Researcher: The binder covers a face of a Clostridiaceae transcriptional repressor where a helix rich in basic residues lies beside a hairpin bearing methionines. It is a nanobody, and both chains are numbered sequentially, with no antibody scheme.

Target: MKRKAVPRKTQQRQLISKCLHELCHPSAEDVWNCVRKEIPGVNKTTIYRNLRRMVDEGELKCFMTDSGVMLFDSTLDRHYHLRCDKCGKISDIPSALFDRIAEIMQKEKQFKITDYNLTLSGICADCQERANRKTSNPDQDLGS

Starting nanobody: EVQLVESGGGLVQAGGSLRLSCVASGIDDGDFYQAWYRQPPGNERDWVATIFGGRPYLADSVKGRFTVSRDNAKNTLYLQMNSLEPEDTATYYCWDYFDAIWGQGTLVTVSS

Modelled complex:
């Protein structure tokens, strides 16, 4: 019976899962930095191997950014990501509105969609407010 | 000590093909998280291709022309480059996320 095992790998995997739930679409380095707050000597290699295994086992999804940075998503619901072009913040949005596009594509093309990932680039609300303040009241920005 | 050694670069005419290899030594079998990057002359290093969990990922600029693959028994990452263009001229580097190391690079020159 293999359930009676308490190796250091099990403790590390539990902490990795905790960090994945606390972070929003972390990279492996983000997870590593989170884990090493509790286990300072943990190697990046250990983190990457656990993340890969979790993806292989279906506990985790991943997607590749344009810069070659792999991001991880512990929520298994399909959803869309927003990336701010100014500050780099990545946010989630519920996928319900965009699932209609997938339905249309399946109907029109008779194409079975098994997965999708969509990242939208734009400017977040905080960055928009900063730009609007400068446009509307440039002297206020200087004098405040 | 882990080392990555790239090979297969050279001078090739536009439209030609090359196959790059990255051999990892001093490392475990089976669990590779490796990527290809390239640095065009005078520019920053750009991501080209990655294998993660046995799945290939390719930059948009090389999709349809390049393929990435891995031979786990030989600890070797491959980059098959077809339909080469002068804009593909760069030093190609192998990156290993597990050990956070770069190889020394192999130069690819594509002449028009």
């Amino acid at each position: 019976m293999k359930r009676k095992a308490v190796p250091r790998k099990t403790q590390q995997r539990q902490l990795i899962s905790k960090c994945l739930h606390e972070l929003c679409h972390p990279s492996a380095e983000d997870v590593w930095n989170c884990v090493r707050k509790e286990i300072p000597g943990v190697n990046k290699t250990t983190i990457y191997r656990n993340l890969r295994r979790m993806v292989d086992e279906g506990e985790l999804k991943c997607f590749m950014t344009d810069s070659g940075v792999m991001l991880f998503d512990s929520t298994l619901d399909r959803h869309y990501h927003l990336r701010c072009d100014k500050c780099g913040k990545i946010s989630d949005i519920p996928s319900a509105l965009f699932d209609r596009i997938a339905e249309i594509m399946q109907k029109e093309k008779q194409f079975k969609i098994t997965d999708y990932n969509l990242t939208l680039s734009g400017i977040c609300a905080d960055c928009q407010e900063r730009a609007n303040r400068k446009t509307s009241n440039p002297d206020q920005d200087l004098g405040s | 000590e882990v080392q990555l050694v790239e090979s297969g670069g050279g001078l090739v005419q536009a439209g030609g093909s090359l196959r790059l290899s990255c051999v990892a030594s001093g490392i475990d079998d089976g669990d590779f998280y490796q990527a290809w990057y390239r640095q065009p002359p005078g520019n920053e290093r750009d991501w080209v291709a990655t294998i993660f969990g046995g799945r290939p990922y390719l930059a948009d600029s090389v999709k349809g022309r390049f393929t990435v693959s891995r031979d786990n028994a030989k600890n070797t990452l491959y980059l098959q480059m077809n339909s080469l263009e002068p804009e593909d001229t760069a030093t190609y580097y192998c990156w290993d996320y597990f050990d956070a190391i770069w190889g020394q690079g192999t130069l690819v020159t594509v002449s028009s």

Modeller: The structures are modelled, so every effect on binding is a prediction rather than a measurement. The nanobody's CDR1 and CDR3 meet the target helix around Tyr48 and Arg49, while CDR2 spans from target Arg52 to the hairpin's Met64 and Met70.

Researcher: What happens with G30S, Y57S and F98T? Binder Gly30 grazes target Arg52, Tyr57 rests on Met64 and Met70, and Phe98 on Thr45, Tyr48 and Arg49.

Modeller: The predicted effect is about neutral, so the baseline, our best design so far, stays. Ser30 has no lasting contact, Ser57 keeps only Met64, and Thr98 skims the helix. New polar contacts, including a salt bridge from binder Asp29 to target Arg49, may offset the lost packing.

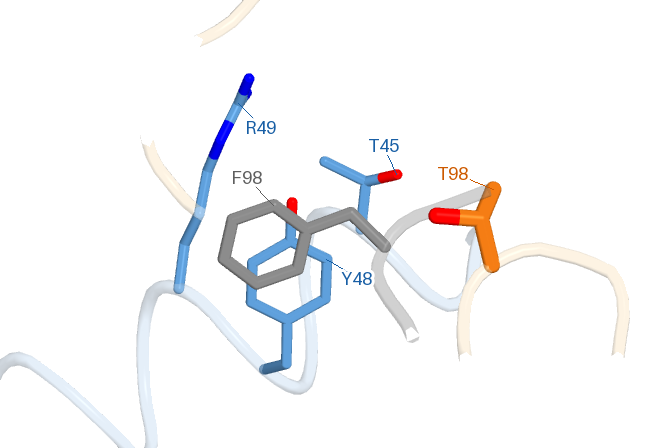
F98T near target Thr45, Tyr48 and Arg49, with the old side chain gray, the new one orange and the target blue. Here and below, any dashes link polar atoms that lie close in one sampled model; only those that persist from model to model count as bonds in the text.

Researcher: And R55H with F98L? In CDR2, Arg55 forms a salt bridge to target Asp56, while Phe98 lies against the helix.

Modeller: This variant is favored by the calculation and becomes the baseline. His55 only brushes Asp56, Leu98 packs against target Lys44, Thr45 and Tyr48, and framework Tyr37 gains a hydrogen bond to the target's Ser67 backbone. Leucine may fit the helix better, though neither edit is tested alone.

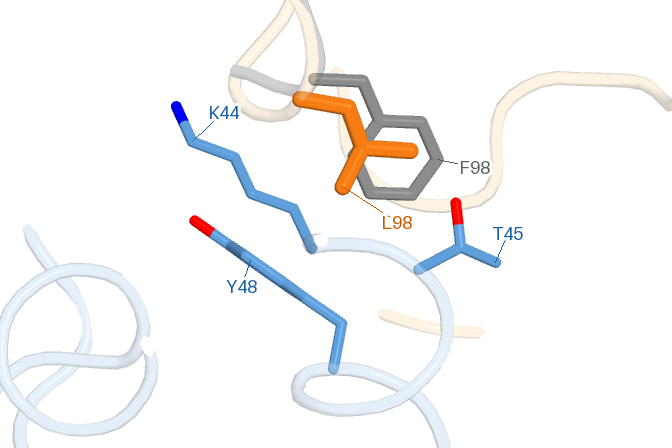
F98L beside target Lys44, Thr45 and Tyr48, with the old binder overlaid on the new pose.

Researcher: How about T50D and Y97R? Binder Thr50 touches target Met64, and Tyr97 packs on Tyr48 and hydrogen-bonds to the Gly68 backbone.

Modeller: Together they are predicted to destabilize the complex. Arg97 keeps both contacts and adds Met70, but Asp50 hardly reaches the methionines, and binder Tyr37 loses its hydrogen bond. Placing charges beside this greasy patch may be the cost.

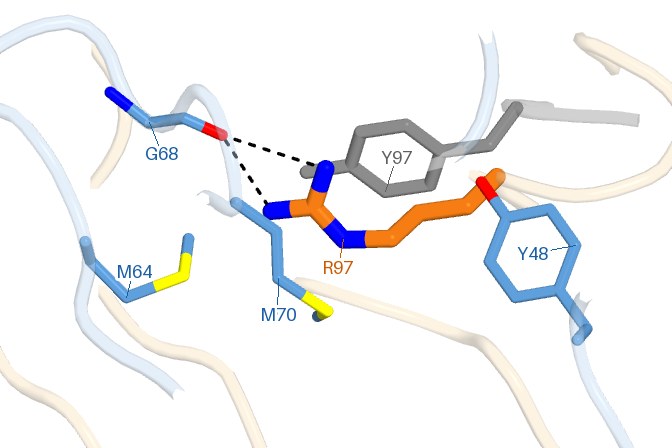
Y97R among target Tyr48, Met64, Gly68 and Met70.

Researcher: What does F52I do alone? This CDR2 phenylalanine sits against target Arg52, Met70 and Phe72.

Modeller: It is predicted to bind far worse, and no reliable pose emerges. Isoleucine is hydrophobic too, but its shorter, branched shape probably cannot replace a flat ring between helix and hairpin.

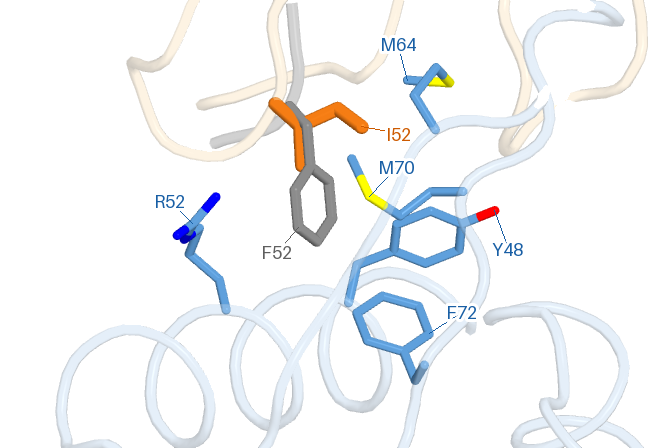
F52I placed on the baseline pose, near target Arg52, Met70 and Phe72.

Researcher: Take G53N, Y57T and Y97W. Binder Gly53 lightly touches target Arg52, Tyr57 covers the methionines, and Tyr97 meets Tyr48 and Gly68.

Modeller: The calculation strongly disfavors them. The binder cannot be placed with confidence, so no contacts explain the result. Crowding at 53 or 97 is plausible, as is lost packing at 57.

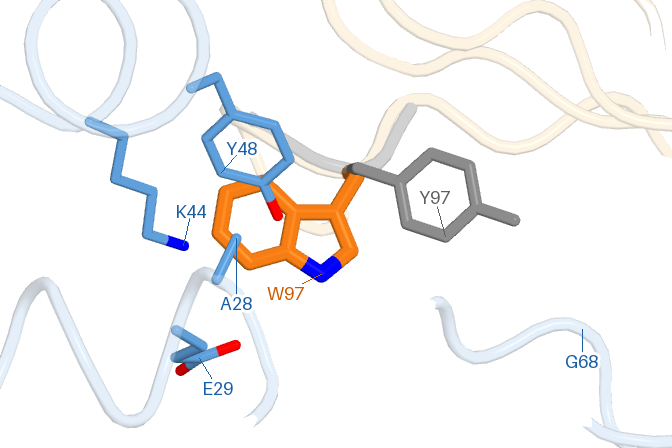
Y97W placed on the baseline pose, near target Lys44, Tyr48 and Gly68.

Researcher: What if F52I comes with Y57R and L98N? The old residues pack around target Phe72, Met64 and Tyr48, respectively.

Modeller: The predicted effect is strongly negative, again without a trustworthy pose. F52I does that by itself, so we learn little about the other edits.

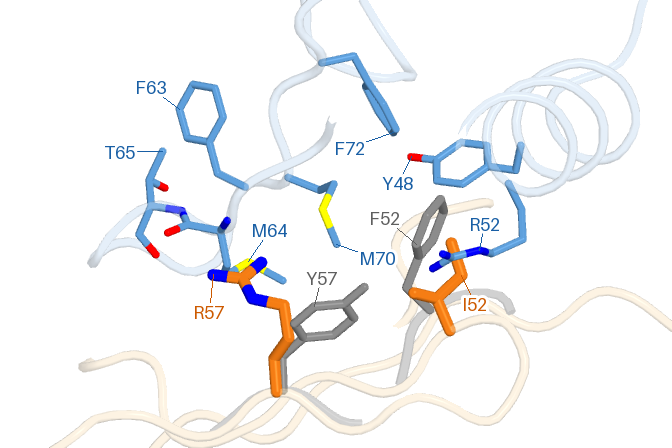
F52I and Y57R placed on the baseline pose, near target Arg52, Met64, Met70 and Phe72.

Researcher: And F52S with G53Q? Both original residues touch target Arg52, the phenylalanine also reaching Met70 and Phe72.

Modeller: That variant is inferior by the score. Ser52 barely reaches Arg52 and Met70, which suggests the ring is missed. Gln53 packs on Arg52 and might compensate in part, but why this fares less badly than isoleucine is unclear.

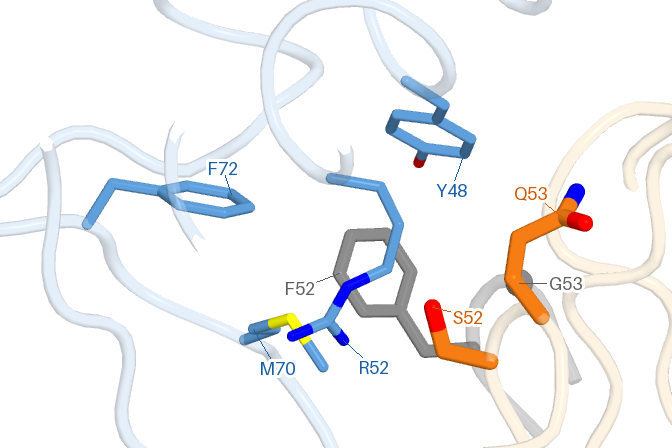
F52S and G53Q facing target Tyr48, Arg52, Met70 and Phe72.

Researcher: What about G54D? This CDR2 glycine makes no steady contact with the target.

Modeller: It is predicted to stabilize the complex, and the baseline takes it on. The Asp54 backbone hydrogen-bonds to target Asp56, binder Phe52 and His55 now pack on Val55, and Tyr57 reaches Cys62. Replacing a flexible glycine may settle the loop enough to outweigh bringing like charges together.

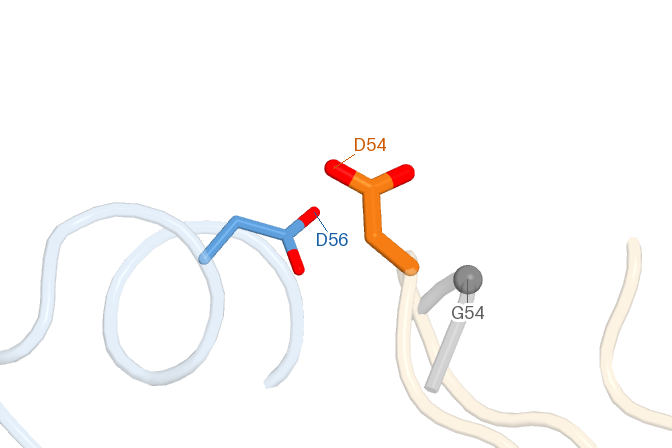
G54D beside target Asp56, with the old binder overlaid on the new pose.

Researcher: Consider D31E and L98K. In CDR1, Asp31 now pairs with target Arg49, while Leu98 lies on Lys44, Thr45 and Tyr48.

Modeller: By the score, this is far inferior. The pose shifts, Glu31 pairs with Arg52 instead, and Lys98 loses steady contact. A lysine near target Lys44 may be repelled, although the longer acid could also displace the binder.

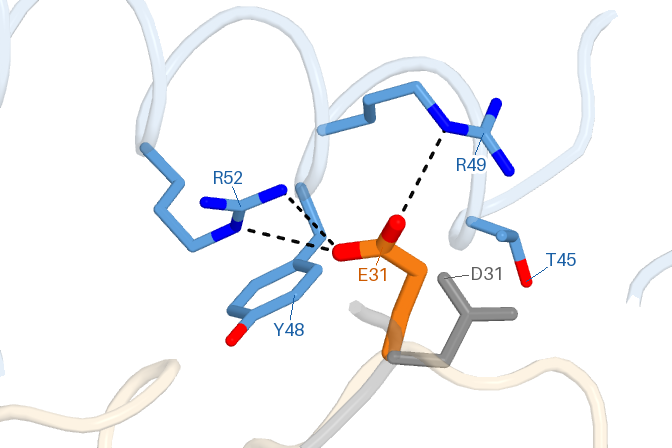
D31E near target Thr45, Tyr48, Arg49 and Arg52.

Researcher: How do D31S, G53V and Y57F fare? Binder Asp31 has that salt bridge, Gly53 grazes target Arg52 and Asp56, and Tyr57 packs on Cys62 and Met64.

Modeller: They are predicted to bind much worse, with a shifted pose. Ser31 holds no contact, Val53 presses on Arg52, and Phe57 lies on Met64 and Met70. Binder Gly30 and Tyr33 both lose Arg52. The missing acid and the bulk at 53 are both suspects.

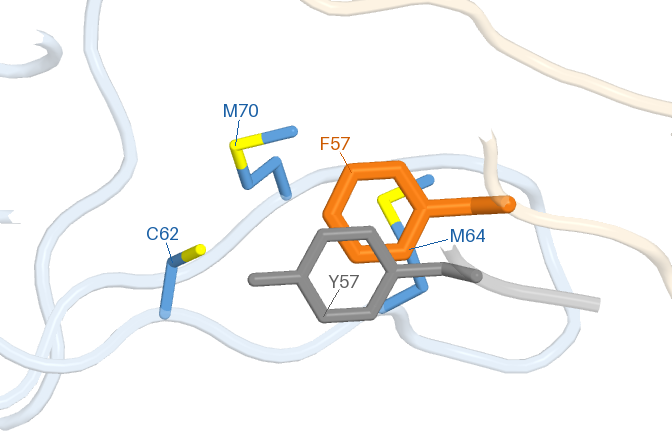
Y57F beside target Cys62, Met64 and Met70.

Researcher: And D54S with H55Q? The binder's Asp54 backbone bonds to target Asp56, and His55 rests on Val55.

Modeller: The predicted effect is negative. Ser54 keeps the backbone bond and removes the charge clash, but Gln55 leaves Val55. That points tentatively to the histidine's packing being useful.

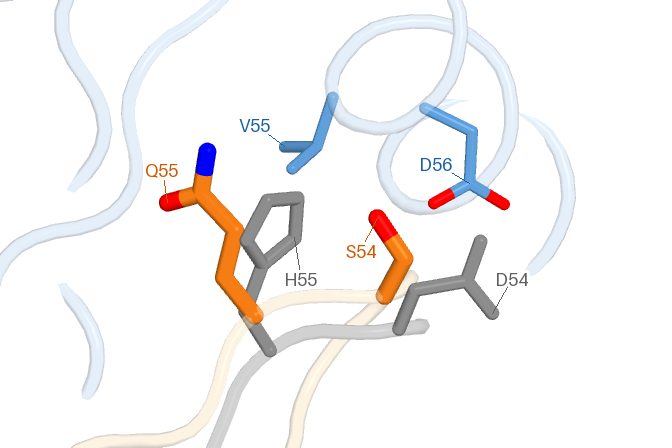
D54S and H55Q near target Val55 and Asp56.

Researcher: What does G53W do, given that glycine's faint contact with target Arg52 and Asp56?

Modeller: It is disfavored by the calculation. Trp53 packs on Arg52, but binder Gly30 and Tyr33 lose that arginine, and Phe52 loses Val55. As with valine, a side chain here seems to gain its contact at its neighbours' expense.

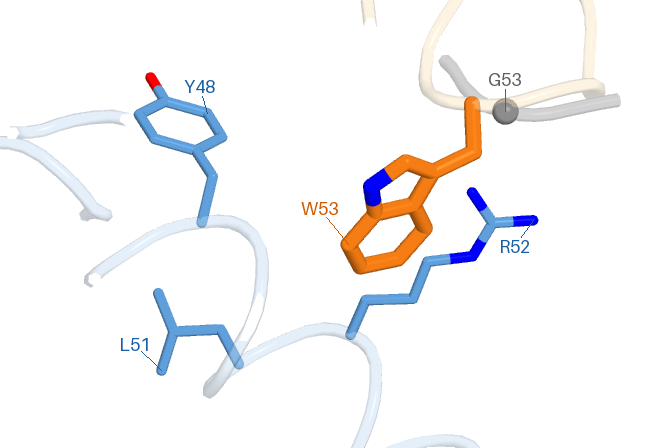
G53W near target Tyr48, Leu51 and Arg52, with the old binder overlaid on the new pose.

Researcher: Take Y33W, D54K and Y97M. Binder Tyr33 packs on target Tyr48 and Arg52, Asp54 bonds to Asp56, and Tyr97 meets Tyr48, Met70 and the Gly68 backbone.

Modeller: This variant is predicted to bind worse. Trp33 trades Arg52 for Ala28, Met70 and Phe72, and Met97 retains only Tyr48. Lys54 makes no steady contact despite a charge complementary to Asp56. Lost hydrogen bonds may outweigh the new salt bridges from binder Asp31.

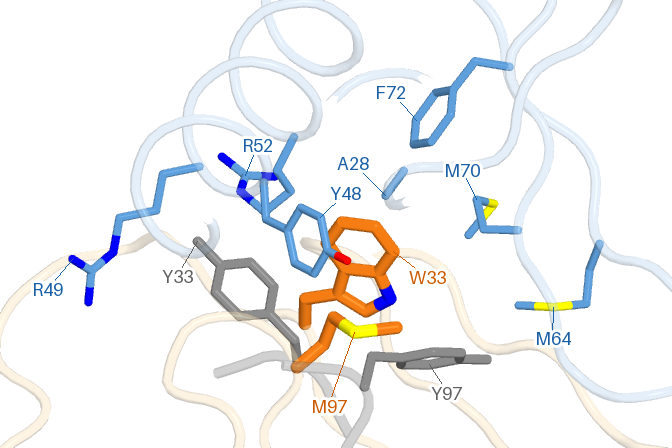
Y33W and Y97M near target Ala28, Tyr48, Arg52, Met70 and Phe72.

Researcher: What about Q34L, D54N and L58Y? Of the old residues, only Asp54 steadily touches the target, at Asp56.

Modeller: The predicted effect is positive, and all three enter the baseline. Asn54 keeps the backbone bond and packs on Asp56, while binder Asp29 and Asp31 gain salt bridges to Arg49 and Arg52, respectively. Relief of repulsion is a plausible reason, but Leu34 and Tyr58, though still out of contact, could help indirectly.

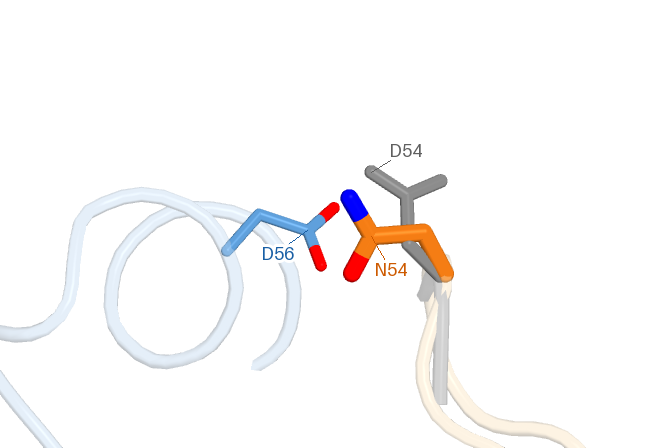
D54N beside target Asp56.

Researcher: And N54R, replacing the asparagine that packs against and bonds to target Asp56?

Modeller: The calculation finds essentially no difference, so Asn54 stays. Arg54 keeps those contacts and adds a hydrogen bond to the Asp56 backbone, but forms no salt bridge. Positive charge here apparently adds little.

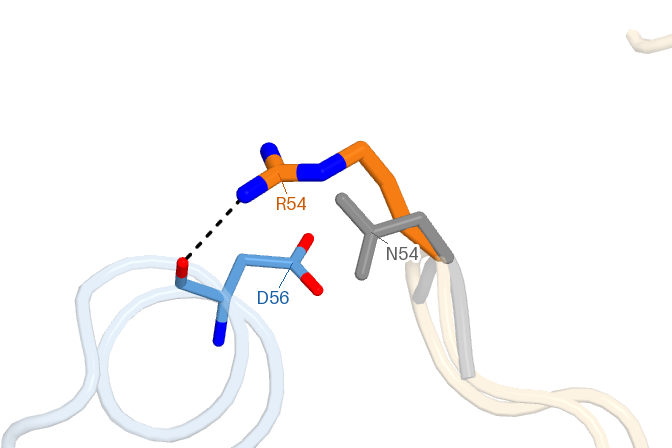
N54R beside target Asp56.

Researcher: What does Y57R do alone? Binder Tyr57 now packs on target Cys62 and Met64 and hydrogen-bonds to the Cys62 backbone.

Modeller: It is predicted to destabilize the complex. Arg57 preserves the hydrogen bond and Met64 contact but no longer packs on Cys62. A flexible, charged chain probably suits this nonpolar strand less well than the ring.

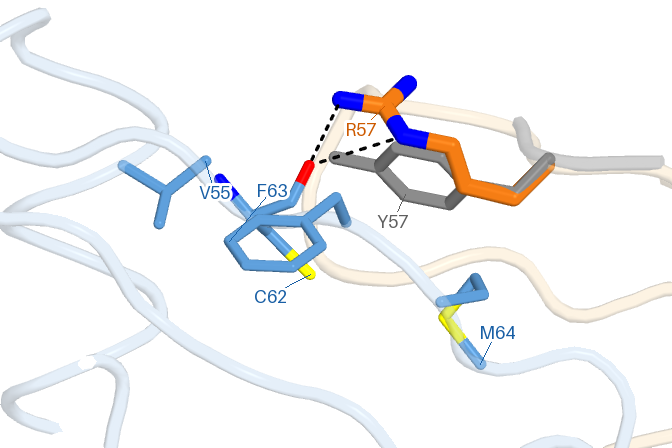
Y57R near target Val55, Cys62, Phe63 and Met64.

Researcher: And Y57E, replacing the same tyrosine on target Cys62 and Met64?

Modeller: That is strongly disfavored by the calculation. Glu57 keeps only Met64, while binder Asp29 loses its salt bridge and Tyr97 its bond to Gly68. Since uncharged serine is tolerated in an earlier combination, charge may matter here as well as the missing ring.

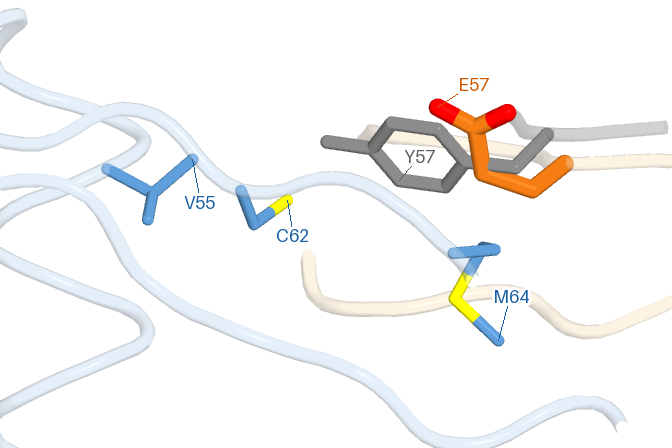
Y57E near target Val55, Cys62 and Met64.

Researcher: Which design comes out best overall?

Modeller: The one carrying Q34L, G54N, R55H, L58Y and F98L. It is predicted to bind far better than the start, with a confidently modelled interface.

Final nanobody: EVQLVESGGGLVQAGGSLRLSCVASGIDDGDFYLAWYRQPPGNERDWVATIFGNHPYYADSVKGRFTVSRDNAKNTLYLQMNSLEPEDTATYYCWDYLDAIWGQGTLVTVSS

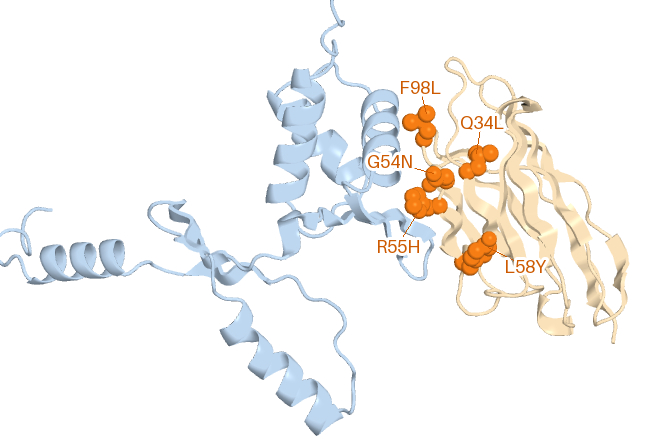
The final complex, target pale blue and binder pale orange, with side chains that differ from the start as orange spheres.

Researcher: So what does this target want from a binder?

Modeller: The predictions favor an aromatic core, with binder Phe52 between target Leu51, Arg52, Val55, Met70 and Phe72, and Tyr57 on Cys62 and Met64. Framework Trp47 and Tyr37 hold the hairpin's tip. They favor glycine at binder position 53, and asparagine or arginine at 54, whose backbone bonds to target Asp56.

The other preferences rest on combined edits or modelled contacts, so they are less certain. Binder Asp29 and Asp31 complement target Arg49 and Arg52, Tyr33 and Tyr97 pack on Tyr48, Leu98 covers the nearby helix surface, and His55 rests on Val55.

The calculations argue against losing the ring at 52, adding bulk at 53, or putting either charge at 57. More tentatively, they disfavor an acid at 50 and a lysine at 98.